Mutating a nanobody against an archaeal PIN domain

The target was a PIN domain-containing protein from Archaea.

Target sequence: MKVNKVILDTNALLIPGKKGGRDIFSDLEHFLGSYDALIPSFVADEVRKLSETGRGQTKTAAKLALNQIIPKARLVEVDKGQRTVDSAILAFAQKSGAYVYTNDRGLRDRAKKRNILTIYISQKKYPKKSRHPKA

Starting nanobody, numbered sequentially like the target: QVQLVESGGGLVQPGGSLRLSCVASGFTVSEASMNWFRQAPGKEREFVAGVYSGSGKTYYADSVKGRFTVSRDDAKNTVYLQMNSLKPEDTGVYYCKRGGTYRGGELWGQGTQVTVSS

The two are predicted to dock like this:
Amino acid sequence: MKVNKVILDTNALLIPGKKGGRDIFSDLEHFLGSYDALIPSFVADEVRKLSETGRGQTKTAAKLALNQIIPKARLVEVDKGQRTVDSAILAFAQKSGAYVYTNDRGLRDRAKKRNILTIYISQKKYPKKSRHPKA
Amino acid sequence: QVQLVESGGGLVQPGGSLRLSCVASGFTVSEASMNWFRQAPGKEREFVAGVYSGSGKTYYADSVKGRFTVSRDDAKNTVYLQMNSLKPEDTGVYYCKRGGTYRGGELWGQGTQVTVSS
């Protein structure tokens, strides 16, 4: 049975610790079945920064992610180089064949242009899979 | 069969040292991130230290930085946790965990007891 790979972005990692927080791993299992959650090192670094310099609910969610969420995923060292965080996520997704879990509409739109599938959570608590035209 | 087996726990005085081992079988340890957790009585399991997949870059909870060192020996398919300057608050059951939500669920070891008391 094929195991789907899913890259978690920073905002996805903050979901469990925010108001109305969700268990993103249960949602991913429901939607994908078996999956392997990947966290690139530059995403983990961004969460660490938020846990130190963030404010309010964001700081609390980042600390929860560092202690409870990130260690349950597969952390992969990835050299972002001079790319933006979003560009590095897309490059890693394309290289690895992974889905991208993100609620960022801009990142989802960019992923669609590159035929990268995304997963996101709507306000109605249901994960949705993006649809891409076949090339 | 995939499994993780921890060893090296014991009773130690404050300020002492212990080295925990986590031997992996059924998979190549360098192809996964590997993490140490601990659970004190009456508390939830908490992250301690880990190593990235591939590169072996390490990362630590704030409470153990500078005192604990995680390492990976790829030839022995083993992850270590060197614990120095131990404090009573380090007492708990230490678990090794393979990173990732993988087919068949989470992979945890059985745990090894560490007790720090005078």

All structures and binding effects described here were inferred by computation, and none was observed in an experiment.

Introducing K57->R into the binder's CDR2 was predicted to raise its affinity. The lysine had simply rested against the target's E77, whereas the arginine kept that contact and formed salt bridges with both E77 and the helical D45. Its broad guanidinium group probably suited the task of spanning neighboring carboxylates. Elsewhere, the binder's E31 and S53 lost contacts with the target's R74, and its S55 lost a hydrogen bond to E77. This candidate became the template, the design on which further mutations were made.

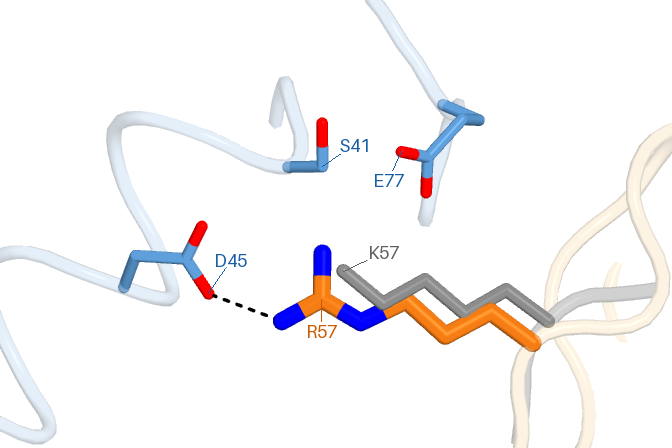
K57->R near the target's S41, D45 and E77, with the old side chain in gray, the new one in orange and target residues in blue. Each close-up shows one of several predicted models, with close polar atoms joined by dashes; the discussion ignores those that don't recur across predictions.

Against the template, Y52->E in CDR2 was predicted to leave a far poorer binder. The tyrosine had lain across the target's S41, L75, V76 and E77, and the glutamate variant could not be placed reliably on the target. The mutation likely removed a broad packing surface, and it may also have brought a negative charge too near E77. The template kept Y52.

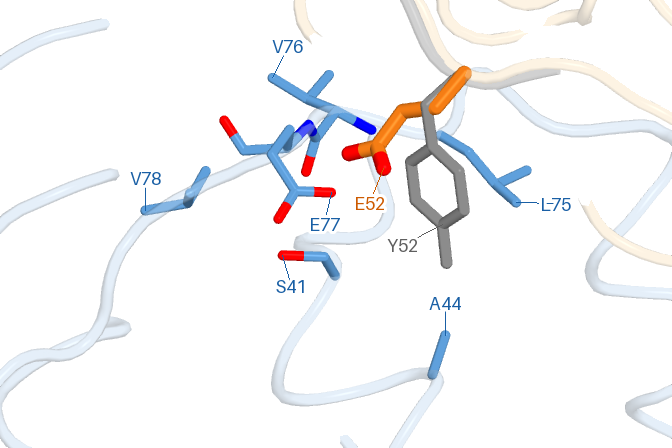
Y52->E laid onto the template's pose, with the target's S41, L75, V76 and E77.

The candidate combining Y59->G in CDR2 with K97->Y in CDR3 was computed to be strongly affinity-lowering. In the template, Y59 had touched and hydrogen-bonded to the target's R48, while K97 had lain against the target's K72 and bonded to its backbone. No dependable complex emerged. Glycine gave up a whole side chain and tyrosine could hardly copy the flexible reach of lysine, so either could have been responsible. Both were discarded.

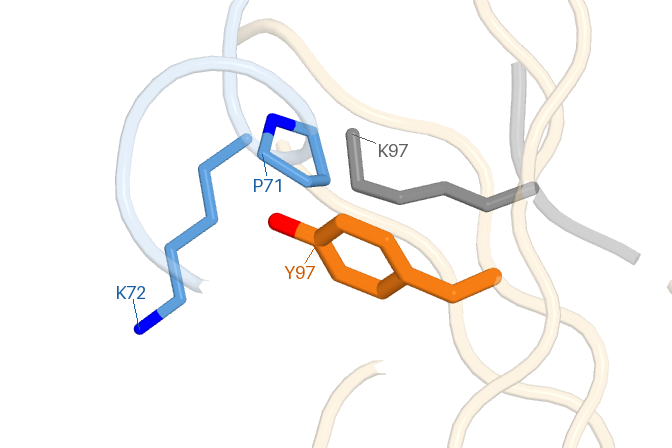
K97->Y beside the target's P71 and K72.

With G99->L in CDR3, the binder was a much weaker predicted hit than the template. The glycine had only grazed the target's K72, A73 and R74, yet the leucine variant had no well-defined binding position. A residue with little contact can still matter: glycine may have allowed a close approach, or a loop shape, that a side chain prevented. G99 stayed.

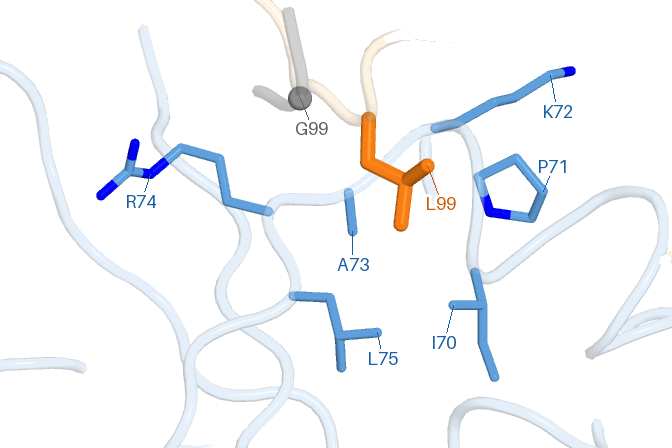
G99->L alongside the target's I70 through L75.

In models of the complex, the variant with S53->A in CDR2 and Y102->N in CDR3 bound more favorably than the template. S53 had made only faint contact with the target's L75 through E77, whereas A53 sat against R74 and formed a backbone-to-backbone hydrogen bond with L75. The binder's Y102 had leaned on the target's F25 and K72. N102 instead lay against the target's Y35 and hydrogen-bonded to the backbone of G33 and Y35, a natural role for a small amide.

Nearby, the binder's G100 and T101 gained bonds to the target backbone at A37 and Y35, respectively, and its R103 reached the target's V3, while its K97 lost hold of K72. Better backbone pairing may have explained the gain, though neither mutation could be credited alone. Both entered the template.

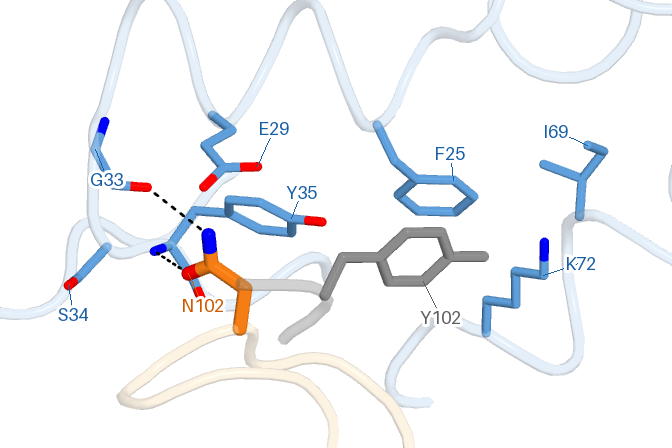
Y102->N among the target's F25, G33, S34, Y35 and K72.

Introducing Y52->G in CDR2 together with G100->F in CDR3 was predicted to lower affinity sharply, and the arrangement of the complex became uncertain. The first mutation removed the ring covering the target's S41 and L75 through E77. The second put a bulky ring where the binder's backbone had bonded to the target's backbone at A37 and K72. Lost packing and crowding were both plausible causes, and neither mutation was kept.

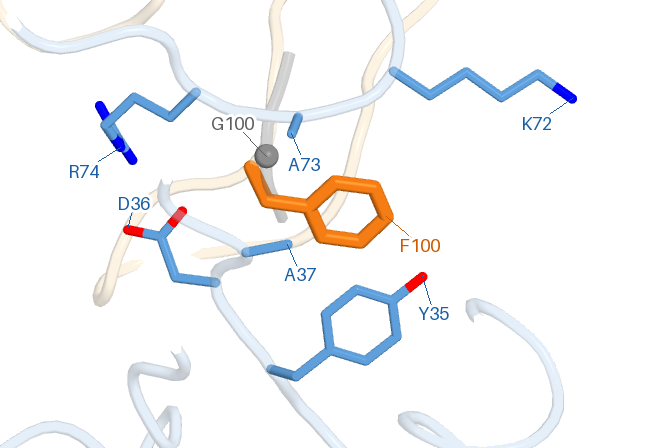
G100->F laid onto the template's pose, with the target's Y35 through A37 and K72 through R74.

Relative to the template, S33->E in CDR1 with S55->R in CDR2 was expected to give a far poorer binder. S33 had fitted against the target's R74 and L75 and hydrogen-bonded to the backbone of A73 and L75, while S55 had touched the target's E77. Arginine near E77 might have seemed attractive, but no credible binding mode was found. Glutamate may have been too large for the close fit of S33, although the pairing left the cause open. Both serines remained.

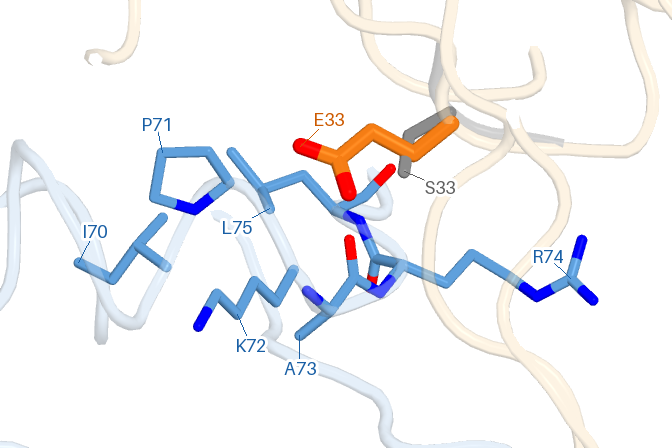
S33->E laid onto the template's pose, with the target's I70 through L75.

The candidate carrying S33->Y in CDR1 and N102->H in CDR3 was classed by prediction as strongly affinity-lowering. Both original residues had hydrogen-bonded to the target's backbone, S33 at A73 and L75, and N102 at G33 and Y35. The variant could not be docked with any certainty. Rings may have fitted poorly where small polar groups had approached the main chain, and the template stood.

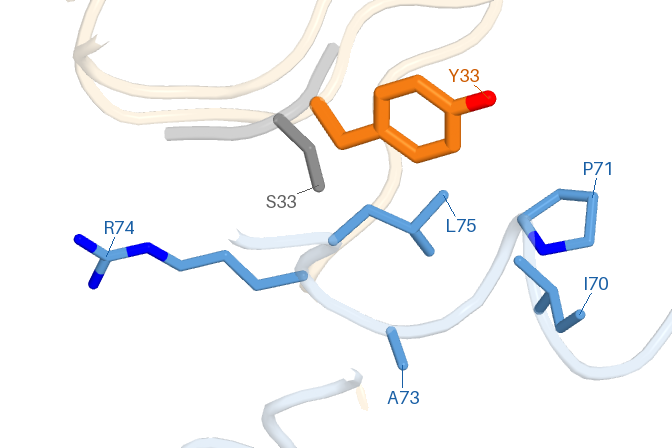
S33->Y beside the target's A73, R74 and L75.

The binder with Y52->R in CDR2 and G99->L in CDR3 was modelled as a much weaker hit, with no settled position on the target. It lost the tyrosine's contacts with the target's S41 and L75 through E77, and filled the glycine's place beside P71 through R74. Since G99->L had been very damaging alone, this said little about arginine at position 52. Neither was carried forward.

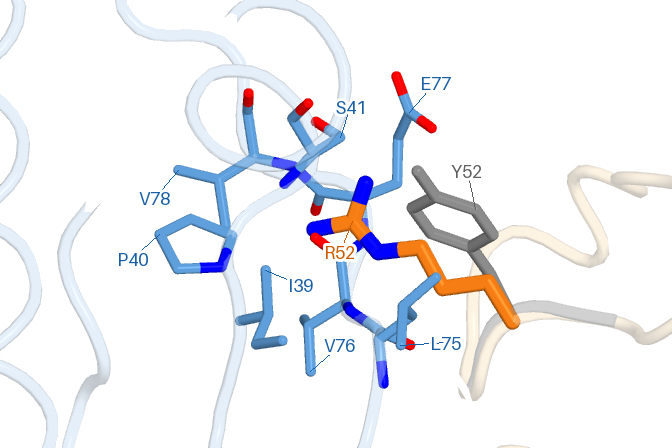
Y52->R laid onto the template's pose, with the target's S41 and L75 through V78.

In the computed comparison, the CDR2 variant Y59->R bound far less favorably than the template. The tyrosine now rested on the target's L75, and the arginine variant yielded no trustworthy complex. A charged group was probably a poor substitute for a ring against leucine, particularly with the target's R48 nearby. Y59 was retained.

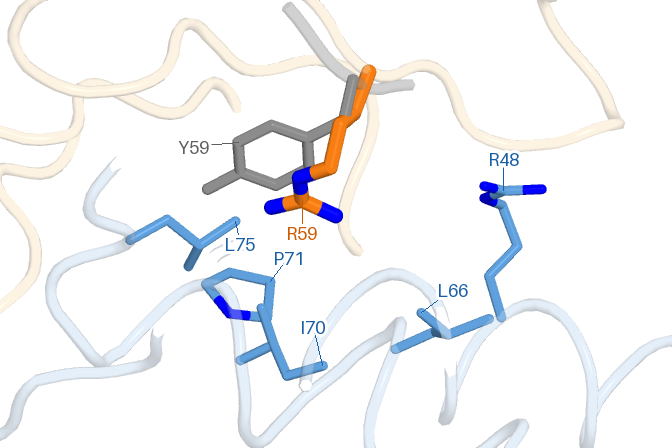
Y59->R near the target's R48, P71 and L75.

Introducing E31->Q in CDR1 and G99->Y in CDR3 was expected to reduce affinity greatly, and left the binder's placement unresolved. E31 had bonded to the target's R74 through its own backbone, which glutamine could in principle also do. Suspicion therefore fell on the large ring replacing a glycine that skimmed the target's P71 through R74, although this candidate did not isolate it. Both mutations were dropped.

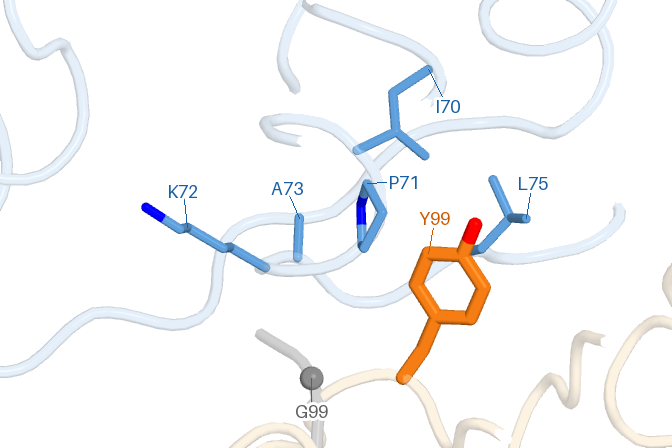
G99->Y next to the target's P71, K72, A73 and L75.

Compared with the template, A53->E in CDR2 was predicted to make a better binder. Alanine had merely touched the target's R74. Glutamate formed a salt bridge with it, kept the backbone bond to L75 and added contact with V76. The charge pairing apparently outweighed losses elsewhere: the binder's S33 no longer lay against R74, and its G100 and T101 lost their bonds to the target's A37 and Y35. E53 joined the template.

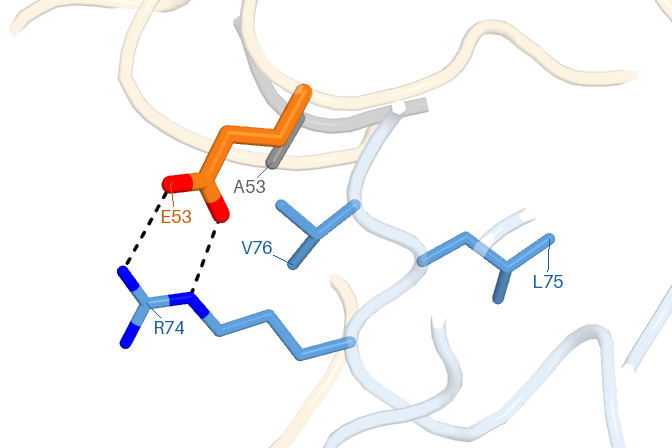
A53->E with the target's R74, L75 and V76.

The CDR3 pair T101->V and R103->G was computed to be affinity-enhancing. T101 had made a backbone hydrogen bond to the target's D36, whereas V101 nestled against the target's F25, Y35 and A37. Valine resembles threonine in shape but has a methyl in place of the hydroxyl, which plausibly suited this nonpolar patch. Position 103 stayed peripheral, with arginine brushing the target's E29 and glycine brushing V3, S34 and Y35. The binder's E53 also gained a backbone bond with the target's E77, while its N102 lost one with Y35. The individual contributions were not separated, and both mutations passed into the template.

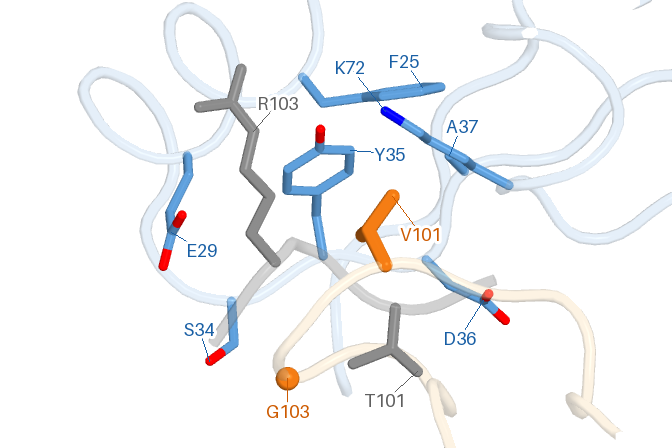
T101->V and R103->G near the target's F25, E29 and S34 through A37.

With Y59->V in CDR2, the binder was a weaker predicted hit than the template. Valine lost the tyrosine's contact with the target's L75 and scarcely reached R48. The binder's V101 gained contact with the target's K72, but its E53 and S55 lost hydrogen bonds to E77. Taken with the other replacements at position 59, this suggested that the ring's size and reach mattered, and that being nonpolar was not enough. Y59 stayed.

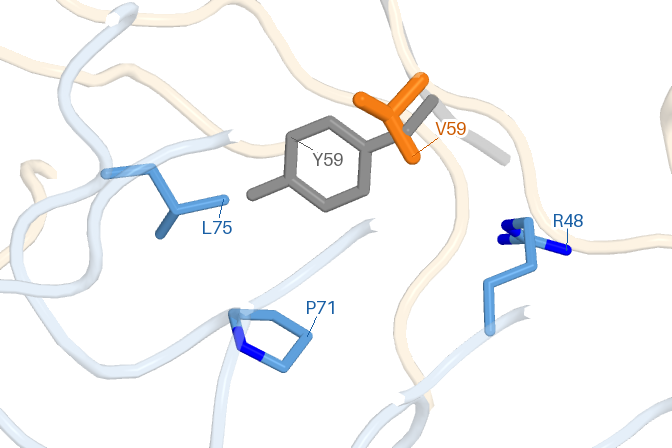
Y59->V with the target's R48, P71 and L75.

In the modelled complex, the variant with S33->I in CDR1 and G103->N in CDR3 bound much less favorably and had no clear orientation. Isoleucine removed the hydroxyl that had bonded to the target's L75 backbone, while asparagine added bulk beside the target's V3, S34 and Y35. Every larger residue tried at position 33 had fared badly, though always alongside another mutation. The template was unchanged.

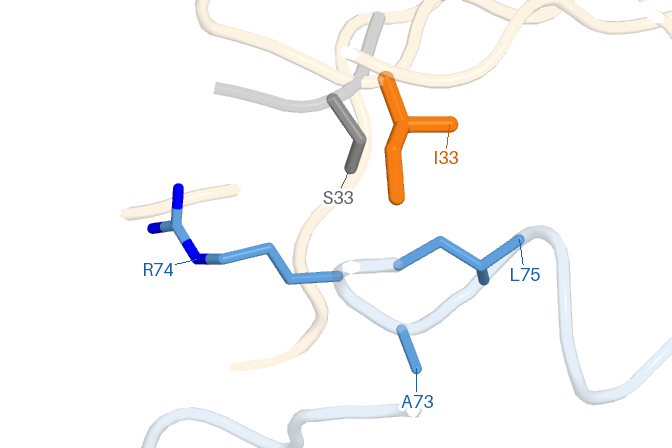
S33->I against the target's A73, R74 and L75.

Introducing G99->E into CDR3 was predicted to lower affinity steeply. The glycine had lain just within reach of the target's K72, A73 and R74, so an acid might have found a positive partner, but no reliable complex formed. As with leucine and tyrosine, the likely difficulty was having a side chain there at all. The mutation was rejected.

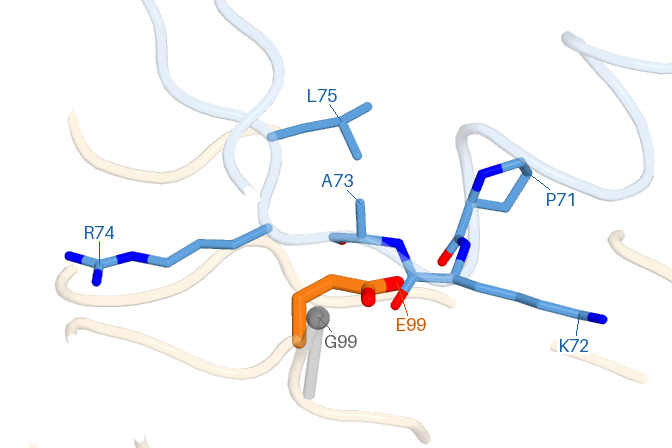
G99->E laid onto the template's pose, with the target's P71 through L75.

The best design overall carried S53->E, K57->R, T101->V, Y102->N and R103->G. It was predicted to bind far better than the starting nanobody, with a confidently modelled interface.

Final sequence: QVQLVESGGGLVQPGGSLRLSCVASGFTVSEASMNWFRQAPGKEREFVAGVYEGSGRTYYADSVKGRFTVSRDDAKNTVYLQMNSLKPEDTGVYYCKRGGVNGGGELWGQGTQVTVSS

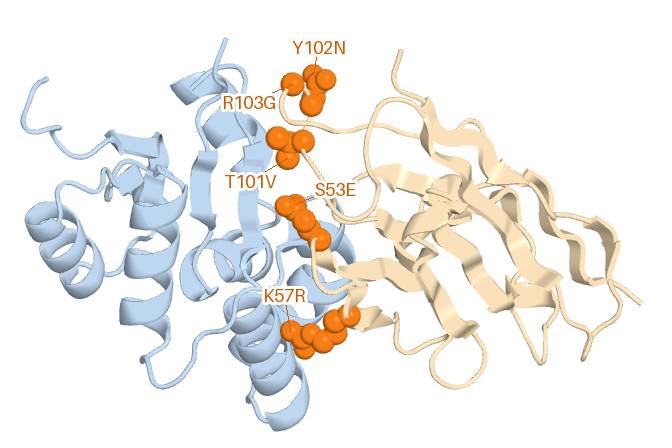
The whole final complex, with the target in pale blue, the binder in pale orange and side chains that differ from the start as orange spheres.

The predictions favored a binder that followed the target's P71 through E77 closely. The binder's S33, N35, E53, K97 and G100 hydrogen-bonded to that stretch of backbone, while its framework F37 and F47 covered P71. Around this core, the preferred side chains were an acid at binder position 53 for the target's R74, arginine at 57 for D45 and E77, a small hydrogen-bonding residue at 55 for E77, and tyrosines at 52 and 59 against L75. A compact nonpolar residue at 101 appeared to suit the target's F25, Y35 and A37. N102 and G103 arrived in favorable pairs but were not major contacts in the final complex.

The predictions argued against replacing either CDR2 tyrosine or adding a side chain at binder position 99. With less certainty, because those mutations came only in pairs, they also disfavored bulk at positions 33 and 100. Added charge was favored where it could reach an opposite charge without giving up a packing ring or crowding a close approach to the target's backbone.